# Designing an antibody Fv against 2-hydroxychromene-2-carboxylate isomerase

The target is 2-hydroxychromene-2-carboxylate isomerase from Rubrobacter marinus: MKRMEFYYDLVSPYSYLAYGEAGRVAGEAGAEVVLRPVLLGALHKAAGIKAPIETPAKGRYQARDIRRWAGRYGLPMRFPEPFPFRTLKTMRAAVWCAGRGSLEAFTREAFALFWEEDGAPKGLEASDEDGPLREVARRVGLDPRS

The starting Fv, numbered sequentially along its heavy chain (HC) and along its light chain (LC): VH: DVQLQESGPSLVKPSQTLSLTCSVTGDSNSRNAVSWIRKFPGNRLEYMGYVLGSGSTRYNPSLKSRISITRDTSKNQYYLDLNSVTTEDTATYYCANLQLDYWGQGTLVTVSA VL: DIVLTQSPATLSVTPGNSVSLSCRASQSVWDYLHWYQQKSHESPRLLIKYADESMSGIPSRFSGSGSGTDFTLSINSVETEDFGMYFCQQSYRFPYTFGGGTKLEIK

Backbone model:
């Protein structure tokens, strides 16, 4: 059985696009997608790289480019407002789900809530994640305390 | 470039199921996402729902549980089923890609006893 | 559902003159507002996406503007081929919705 590893952070529009495409490609090839949640902010900080999408002017340009790619991939994308939004608690919850058999459902529902619906965190404070995280947990049948 | 074409009956009786097929040809860079839209007499347009390349669907709540959108990827065909139709479902039905920049020609379906 | 209100319902214009068509949303749709033209016996044609992005092959006399709740489609120097129905459509919140249309007709 073929396996395809997918590394992602839910705040990344490129992760959303790649996730949609990975599911299609794996389905056609009879392969399994193995999810690997990653904290992009930590990776950017370790590499000394500023995230370009945090600059308002670059963010608007990248949003238009990303919407064009979502159209080409046939994905229903709604770019969250405000952007960027905080995903630290949500990504830690994804890591907690890894190896417990709930990561796939958690990831699917989080991407749908954040990028296809109006359910992304509405700011960069840790408390801004509380509502969205509880909703994802509810959809997948997890205890929201975790 | 993508080409879409609707097909199916032009007349359906009340309480029956309206069933339409969307056949998709041309450039396959569109990734198997199809929308269904209808235009009522009087120029009112209604977005009915979509099916994605993954098979995931979303339906307009106004259609309640009467609507089903499915696909056959081997035939590159997409299907609309609308159950329990009434004369108020008389409309021109279109299929389109998800982004609504490629549309079929439309097919008029009349619901009449 | 987000209601899109188009005005005027009918706009009569002499070819060569310029016009503006209005679309107002019942709540903010940011720039997720798109404009379509539909002539008799034809399918809708996407003119402008995301408020102001013209589609390839659309004459430059068509332009879009606005954000939030108030949007405008402008047609500079209307030509006889431009007569027909114009619809706005939002893709911000599902279900996606269309405006009631503006009929552009010869004066």
């Amino acid at each position: 059985m073929k396996r395809m590893e997918f590394y992602y952070d839910l705040v990344s529009p490129y992760s959303y696009l790649a996730y949609g495409e990975a599911g299609r490609v794996a389905g056609e090839a009879g392969a399994e997608v193995v999810l690997r949640p990653v904290l992009l902010g930590a990776l950017h900080k370790a590499a000394g790289i500023k995230a370009p999408i945090e600059t308002p002017a670059k963010g608007r340009y990248q949003a238009r480019d990303i919407r064009r790619w979502a159209g080409r991939y046939g994905l229903p994308m709604r770019f969250p407002e405000p952007f960027p939004f905080r995903t630290l608690k949500t990504m830690r919850a994804a890591v907690w789900c890894a190896g417990r058999g709930s990561l796939e459902a958690f990831t699917r529902e989080a991407f749908a809530l954040f990028w296809e619906e109006d359910g992304a965190p509405k700011g960069l404070e840790a408390s801004d994640e509380d509502g969205p995280l509880r909703e994802v947990a509810r959809r997948v049948g997890l205890d929201p305390r975790s | 470039d993508v080409q879409l074409q609707e097909s199916g009956p032009s007349l359906v009786k009340p309480s029956q199921t309206l069933s339409l097929t969307c056949s998709v040809t041309g450039d396959s860079n569109s990734r198997n996402a199809v929308s269904w839209i209808r235009k009522f007499p009087g120029n009112r347009l209604e977005y009915m729902g979509y099916v994605l390349g993954s098979g995931s669907t979303r339906y307009n709540p106004s259609l309640k549980s009467r609507i089903s959108i499915t696909r056959d990827t081997s035939k590159n065909q997409y299907y609309l089923d609308l159950n329990s139709v009434t004369t108020e479902d008389t409309a021109t039905y279109y299929c389109a890609n998800l982004q609504l920049d490629y549309w079929g020609q439309g097919t008029l379906v009349t619901v009449s006893a | 559902d987000i209601v899109l209100t188009q005005s005027p319902a009918t706009l009569s214009v002499t070819p060569g003159n310029s016009v503006s068509l209005s679309c107002r949303a019942s709540q903010s749709v940011w720039d997720y507002l798109h404009w379509y033209q539909q002539k008799s016996h034809e399918s809708p044609r996407l003119l402008i996406k995301y408020a102001d992005e013209s589609m390839s092959g659309i004459p430059s006399r068509f332009s879009g503007s606005g954000s939030g709740t108030d949007f405008t489609l402008s047609i500079n120097s209307v030509e006889t081929e431009d007569f027909g129905m114009y619809f706005c459509q939002q893709s911000y919140r599902f279900p996606y919705t269309f405006g009631g249309g503006t009929k552009l007709e010869i004066k």

All structures and binding outcomes here are computed predictions, with no experiment behind them.

## Trial 1: HC L52Y

By the model's reckoning, the HC L52Y variant binds about as well as the starting design, our initial baseline. In CDR-H2, HC L52 rests against P76 in a target loop. Tyrosine keeps that contact, reaches target L75 and E116, and hydrogen-bonds to E116. Meanwhile, HC R31 loses its packing against target R24. The added contacts bring no clear net gain, and the mutation is not kept.

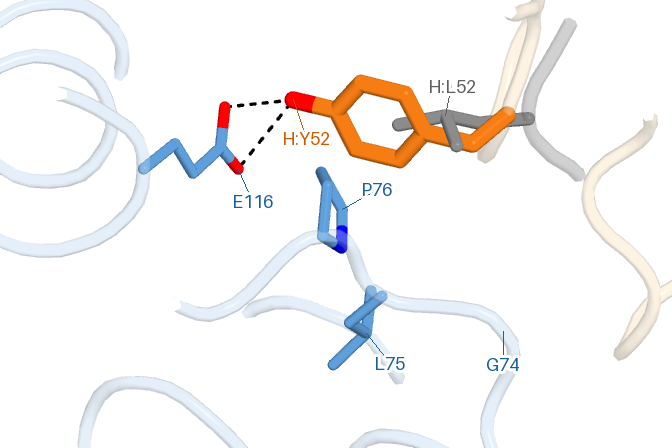
HC L52Y, with the old side chain in gray, the new one in orange, and target G74, L75, P76 and E116 in blue. Dashes in these pictures mark polar contacts in a single prediction; some don't hold up in repeat predictions, and the text doesn't count them.

## Trial 2: HC L52M/LC Y92L

Against the target, the HC L52M/LC Y92L variant is predicted to perform far worse than the baseline. It cannot be placed reliably, so we can reason only from the old contacts. HC L52 touches target P76, while LC Y92, in CDR-L3, lies against target R78 and hydrogen-bonds to it. Leucine has neither the ring nor the hydroxyl of that tyrosine, a plausible cost, but the flexible methionine may share the blame. Both mutations are dropped.

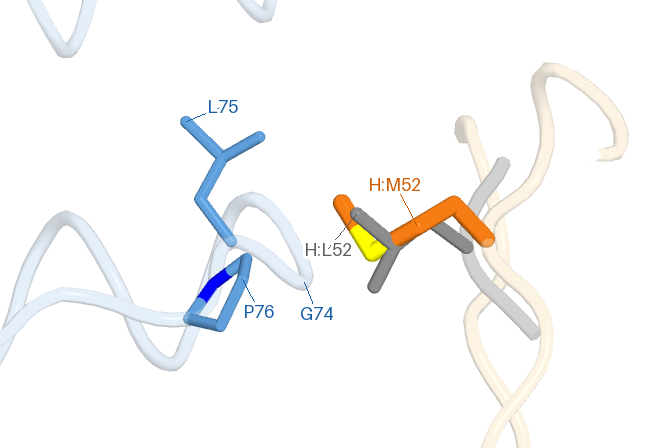
HC L52M near target G74, L75 and P76, with the variant overlaid on the earlier design's pose.

## Trial 3: LC Y32E

Versus the baseline, the LC Y32E variant is probably much the weaker binder, and its position on the target is uncertain. LC Y32, in CDR-L1, sits against target R67 and R78 and hydrogen-bonds to the backbone of target F79. Glutamate might seem a natural partner for arginines, but it is shorter and offers no flat aromatic face. This single mutation suggests that opposite charge cannot replace the tyrosine's shape and hydrogen bond. The tyrosine stays.

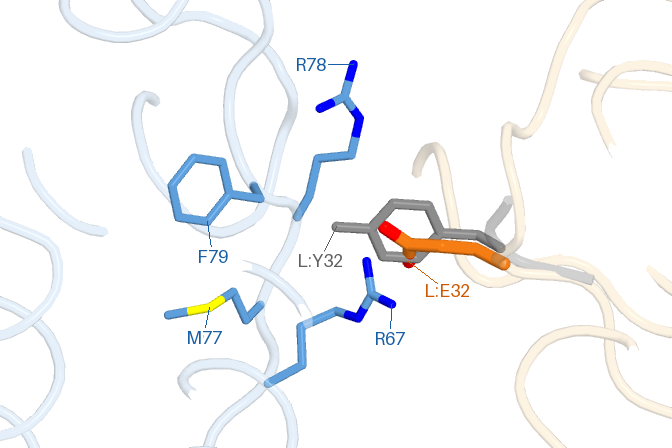
LC Y32E beside target R67, M77, R78 and F79.

## Trial 4: HC A33S/S56R

Carrying HC A33S/S56R, the Fv is predicted to bind more strongly than the baseline. In CDR-H1, HC A33 touches target G74; serine preserves that close fit and adds a hydrogen bond to the glycine's backbone. In CDR-H2, HC S56 makes no lasting contact, whereas arginine reaches across target A112 and forms salt bridges with target E109, E116 and E117.

A long, positive side chain suits this acidic patch, apparently even with target R139 nearby. HC R31 also loses its packing against target R24. Either mutation could supply the gain, and both enter the new baseline.

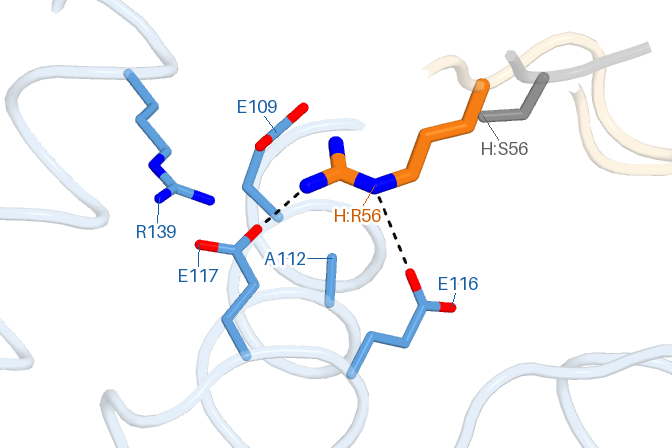
HC S56R among target E109, A112, E116, E117 and R139.

## Trial 5: HC L52Y

By the model's reckoning, HC L52Y on this background gives a stronger binder than the baseline. As before, leucine touches only target P76, while tyrosine also covers target L75 and E116 and hydrogen-bonds to E116. HC R56 gives up its salt bridge to that glutamate, and HC S33 its hydrogen bond to target G74.

The contacts alone do not explain why the same mutation helps now. Its value evidently depends on the background, so a neutral mutation can deserve another test once its neighbors change. HC Y52 joins the baseline.

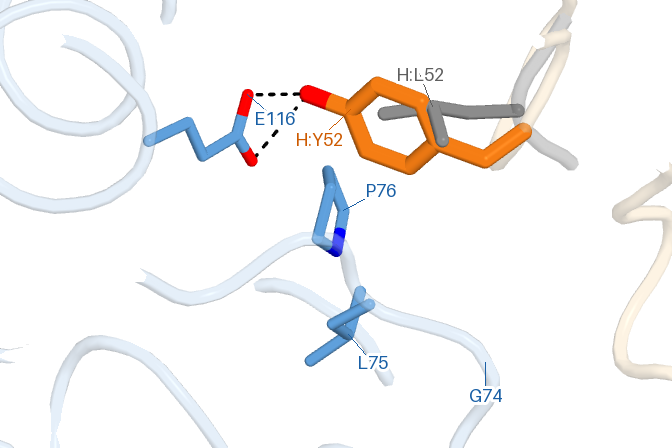
HC L52Y on the HC A33S/S56R background, with target G74, L75, P76 and E116.

## Trial 6: HC S33W/HC Y50W/LC Y50I

Against the target, the HC S33W/HC Y50W/LC Y50I variant is predicted to fare far worse than the baseline, and no dependable complex emerges. HC S33 lies close to target G74, and HC Y50, in CDR-H2, meets target P76. Tryptophans at both positions may crowd that loop. In CDR-L2, isoleucine also removes the LC Y50 ring that lies against target R67. We cannot separate these effects, and none of the mutations is kept.

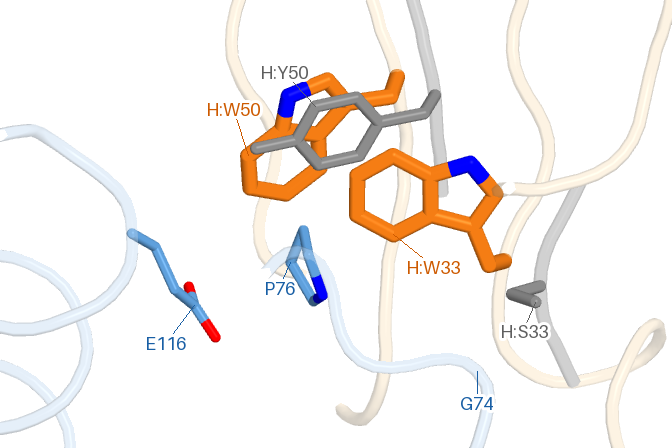
HC S33W and HC Y50W near target G74, P76 and E116.

## Trial 7: HC S54T

Versus the baseline, the HC S54T variant is probably an equally good binder. Neither serine nor threonine at this CDR-H2 position holds a contact with the target, so the extra methyl group presumably has little to act on. The baseline is unchanged.

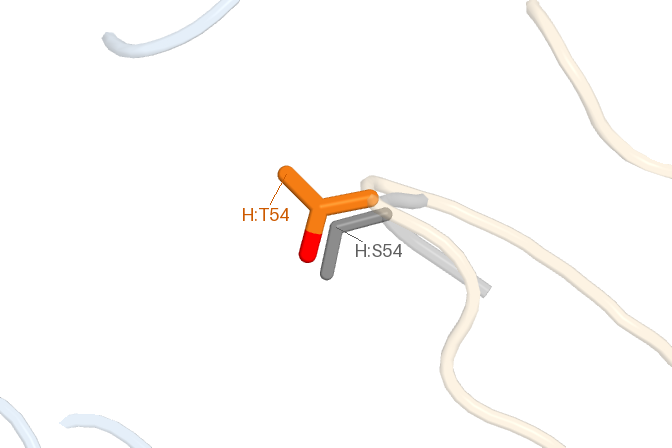
HC S54T, with no target residue close enough to be drawn.

## Trial 8: HC S30G

Carrying HC S30G, the Fv probably binds no differently from the baseline. HC S30, in CDR-H1, has no persistent partner on the target, and glycine only grazes target R24. The serine side chain appears dispensable, but removing it earns nothing, so it stays.

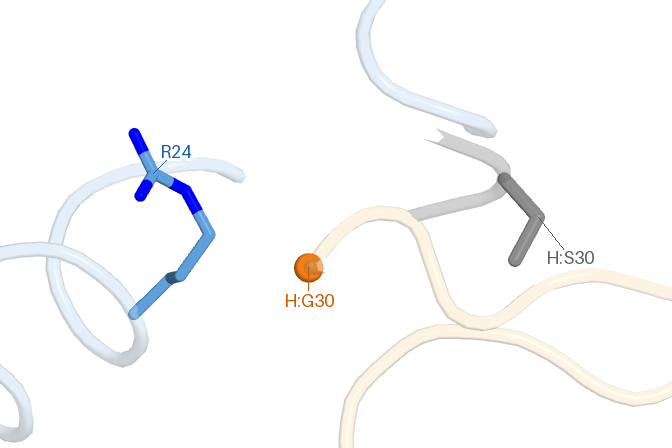
HC S30G near target R24, with the old binder overlaid on the new pose.

## Trial 9: HC Y50F/LC Y32V

By the model's reckoning, the HC Y50F/LC Y32V variant is a weaker binder than the baseline. HC F50 keeps the tyrosine's contact with target P76. LC V32 still touches target R67 but cannot make the hydrogen bond to the backbone of target F79.

The surroundings shift too. HC Y52 loses target L75, and LC Y92 loses its hydrogen bond to target R78. LC W30 gains a hydrogen bond to target E81, while LC Y50 and LC E53 pick up target R68. Given trial 3, the loss of LC Y32 is the likelier cause, although it is not isolated here. Both mutations are discarded.

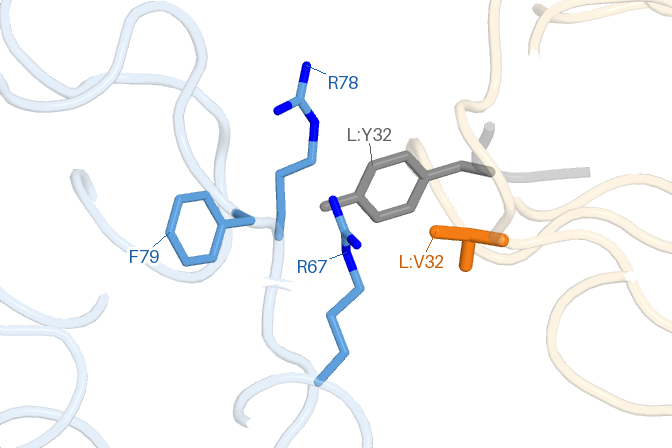
LC Y32V beside target R67, R78 and F79.

## Trial 10: HC S30N/LC Y50F

Against the target, the HC S30N/LC Y50F variant is predicted to perform on par with the baseline. HC N30, like the serine, forms no regular contact. LC F50 lies against target R67 just as the tyrosine does, which suggests that the hydroxyl matters little there. Neither mutation is carried forward.

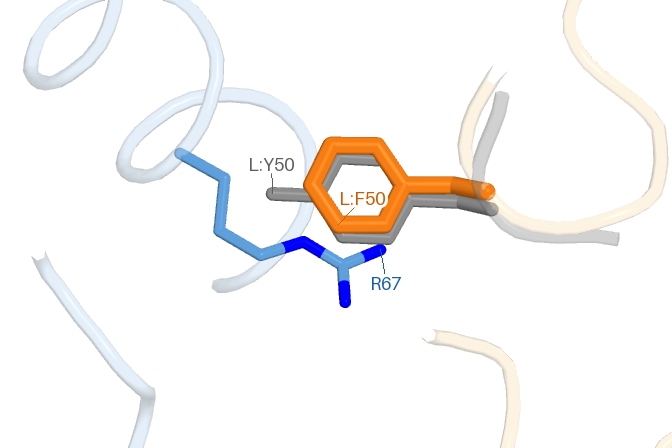
LC Y50F next to target R67.

## Trial 11: HC Y52L/LC W30R

Versus the baseline, the HC Y52L/LC W30R variant is probably an equally good binder. Going back to HC L52 keeps target P76 but gives up target L75 and E116. In CDR-L1, LC W30 leans on target E81; arginine adds a salt bridge to it and a hydrogen bond to the target F79 backbone, but brings positive charge near target R78.

HC R56 trades target E109 and E117 for E116 and moves away from target R108. HC S33 regains its bond to target G74, and LC Y92 gains one to target D118. Gains and losses may cancel, and the baseline stands.

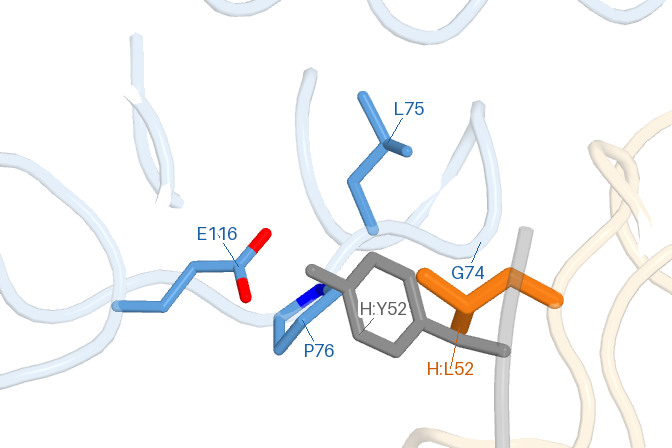
HC Y52L with target G74, L75, P76 and E116.

## Trial 12: HC N29D

Carrying HC N29D, the Fv is expected to bind much as the baseline does. HC N29, in CDR-H1, has no stable target contact, while aspartate forms a salt bridge with target R72. A bridge at the edge of an interface may barely repay the cost of displacing water from its charges. The mutation is not kept.

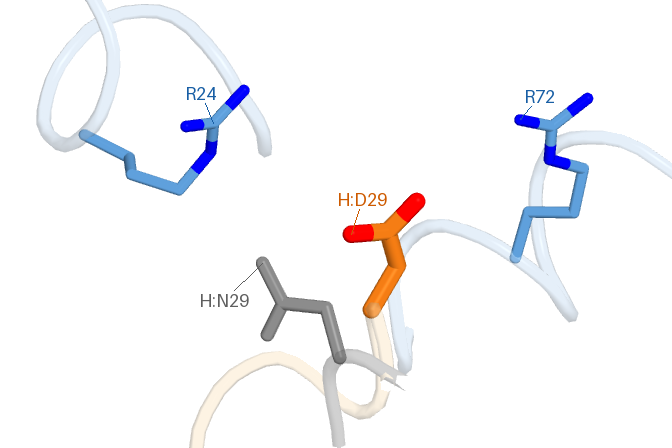
HC N29D near target R24 and R72.

## Trial 13: HC Y52D/L98R

By the model's reckoning, the HC Y52D/L98R variant is a far weaker binder than the baseline, with no trustworthy docked arrangement. HC L98, in CDR-H3, covers target G74, L75 and P76, and HC Y52 meets the same loop. The mutations put charges against this largely nonpolar surface, and aspartate may also repel target E116. Either could be damaging, and both are rejected.

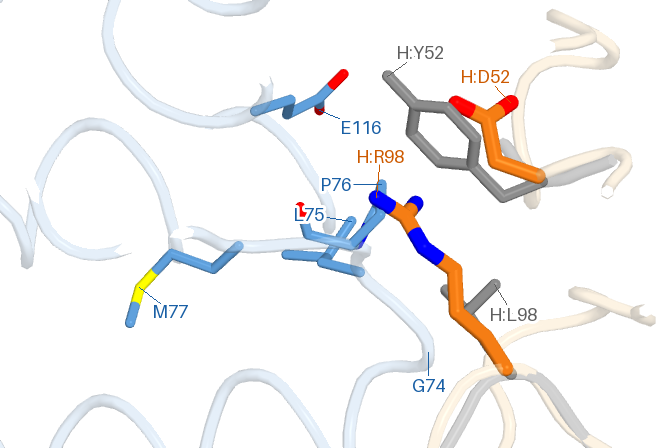
HC L98R and HC Y52D near target G74, L75, P76, M77 and E116, with the variant overlaid on the earlier design's pose.

## Trial 14: HC Y52E/HC L98P/LC Y96K

Against the target, the HC Y52E/HC L98P/LC Y96K variant is predicted to perform far worse than the baseline. Again, its placement is unresolved. Glutamate replaces a hydrogen-bond donor to target E116 with a like charge. Proline removes the leucine's reach over target G74 to P76 and may distort CDR-H3. In CDR-L3, lysine puts a charge where LC Y96 just brushes target P76. No single culprit can be named, and the baseline remains.

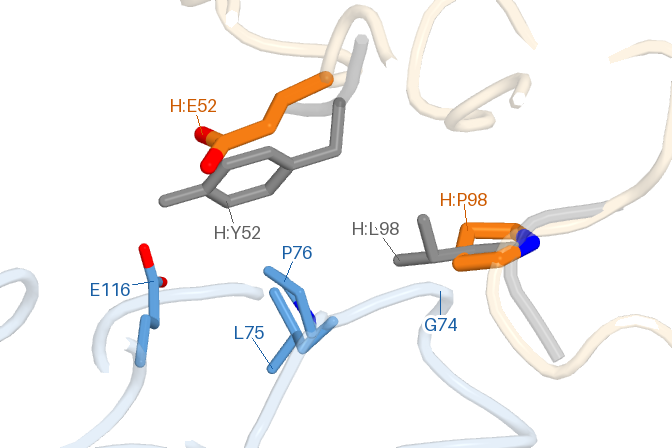
HC Y52E and HC L98P near target G74, L75, P76 and E116, with the variant overlaid on the earlier design's pose.

## Trial 15: HC S30L

Versus the baseline, the HC S30L variant is probably neither stronger nor weaker. Serine has no firm contact, and leucine only skims target G74. With glycine and asparagine also tolerated, this position appears to contribute little. Serine is retained.

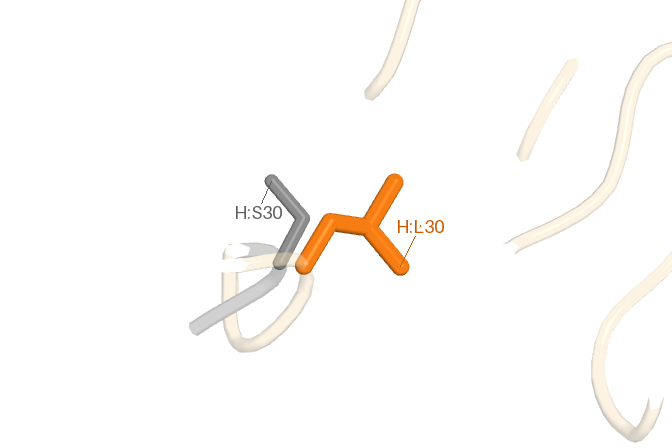
HC S30L, with no target residue near enough to appear.

## Trial 16: HC N29I/HC S54T/LC W30N

Carrying HC N29I/HC S54T/LC W30N, the Fv is predicted to bind more strongly than the baseline. Neither HC position engages the target consistently, before or after. LC N30 replaces the tryptophan's packing against target E81 with a hydrogen bond, a good match between an amide and a carboxylate.

Elsewhere, HC Y50 now touches and hydrogen-bonds to target E116, and HC R56 recovers its salt bridge there. HC L98 loses target G74, and LC R93 loses its bridge to target D118. LC W30N is a tempting explanation, especially as HC S54T alone is neutral, but indirect effects of the HC mutations remain possible. All three enter the baseline.

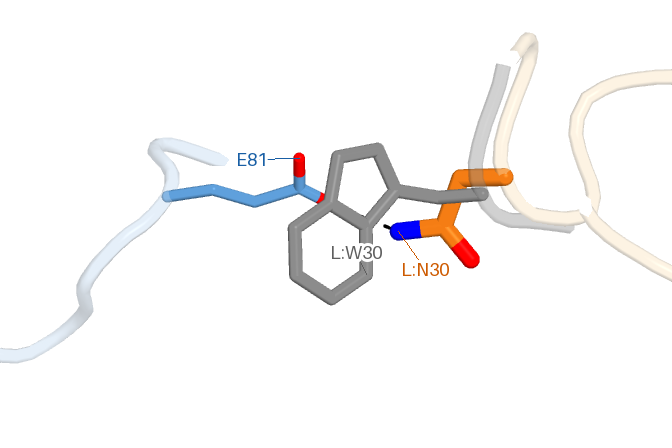
LC W30N beside target E81.

## Trial 17: HC Y52L/LC N30R

By the model's reckoning, the HC Y52L/LC N30R variant is a weaker binder than the baseline. Leucine again keeps only target P76. LC R30 replaces the asparagine's hydrogen bond to target E81 with packing and a salt bridge, and bonds to the target F79 backbone. However, both it and LC R93 now sit near the positive target R78.

HC Y50 also loses target E116, and HC R56 loses target E109. The same leucine and arginine hold level in trial 11, but here they face an improved baseline. Thinner contact with the acidic patch and charge repulsion may both contribute. Neither mutation is kept.

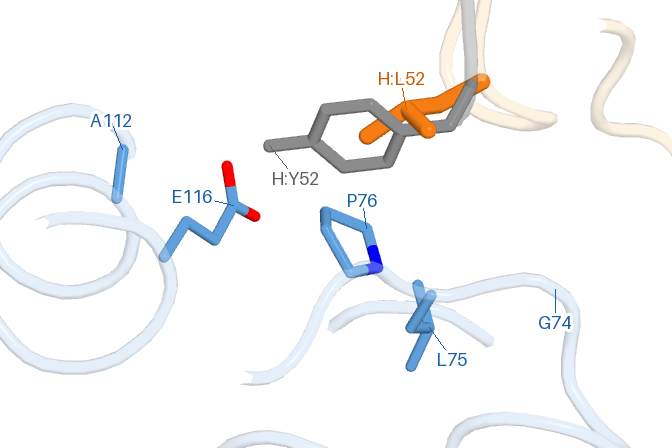
HC Y52L with target G74, L75, P76, A112 and E116.

## The best design and what the target wants

The best design comes from trial 16 and carries HC N29I/A33S/L52Y/S54T/S56R and LC W30N. Its modelled interface is confident, and it is predicted to bind far better than the starting Fv.

Its sequence: VH: DVQLQESGPSLVKPSQTLSLTCSVTGDSISRNSVSWIRKFPGNRLEYMGYVYGTGRTRYNPSLKSRISITRDTSKNQYYLDLNSVTTEDTATYYCANLQLDYWGQGTLVTVSA VL: DIVLTQSPATLSVTPGNSVSLSCRASQSVNDYLHWYQQKSHESPRLLIKYADESMSGIPSRFSGSGSGTDFTLSINSVETEDFGMYFCQQSYRFPYTFGGGTKLEIK

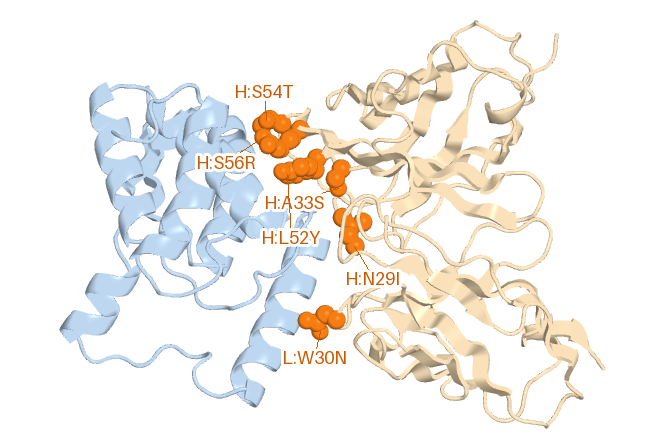
The whole final complex, with the target in pale blue, the binder in pale orange, and side chains that differ from the start as orange spheres.

Around the target's G74 to P76 loop, the predictions favor uncharged, close-fitting side chains: a small serine at HC 33, leucine at HC 98, and tyrosines at HC 50 and HC 52. Those tyrosines also hydrogen-bond to target E116, part of an acidic patch with E109 and E117 that suits arginine at HC 56.

On the LC side, they favor keeping LC Y32 against target R67, R78 and F79, and LC Y92 against target R78. An aromatic ring at LC 50 covers target R67, with or without a hydroxyl, and the untested acids LC D31, D52 and E53 pair with target R64 or R67. The best design meets target E81 with a neutral hydrogen-bond donor, asparagine, at LC 30.

The predictions argue against replacing LC Y32 and, on the evidence of combined mutations only, against charges or tryptophans pressed onto the target's G74 to P76 loop. Single changes at HC 29, 30 and 54 make little predicted difference, even when one adds a salt bridge.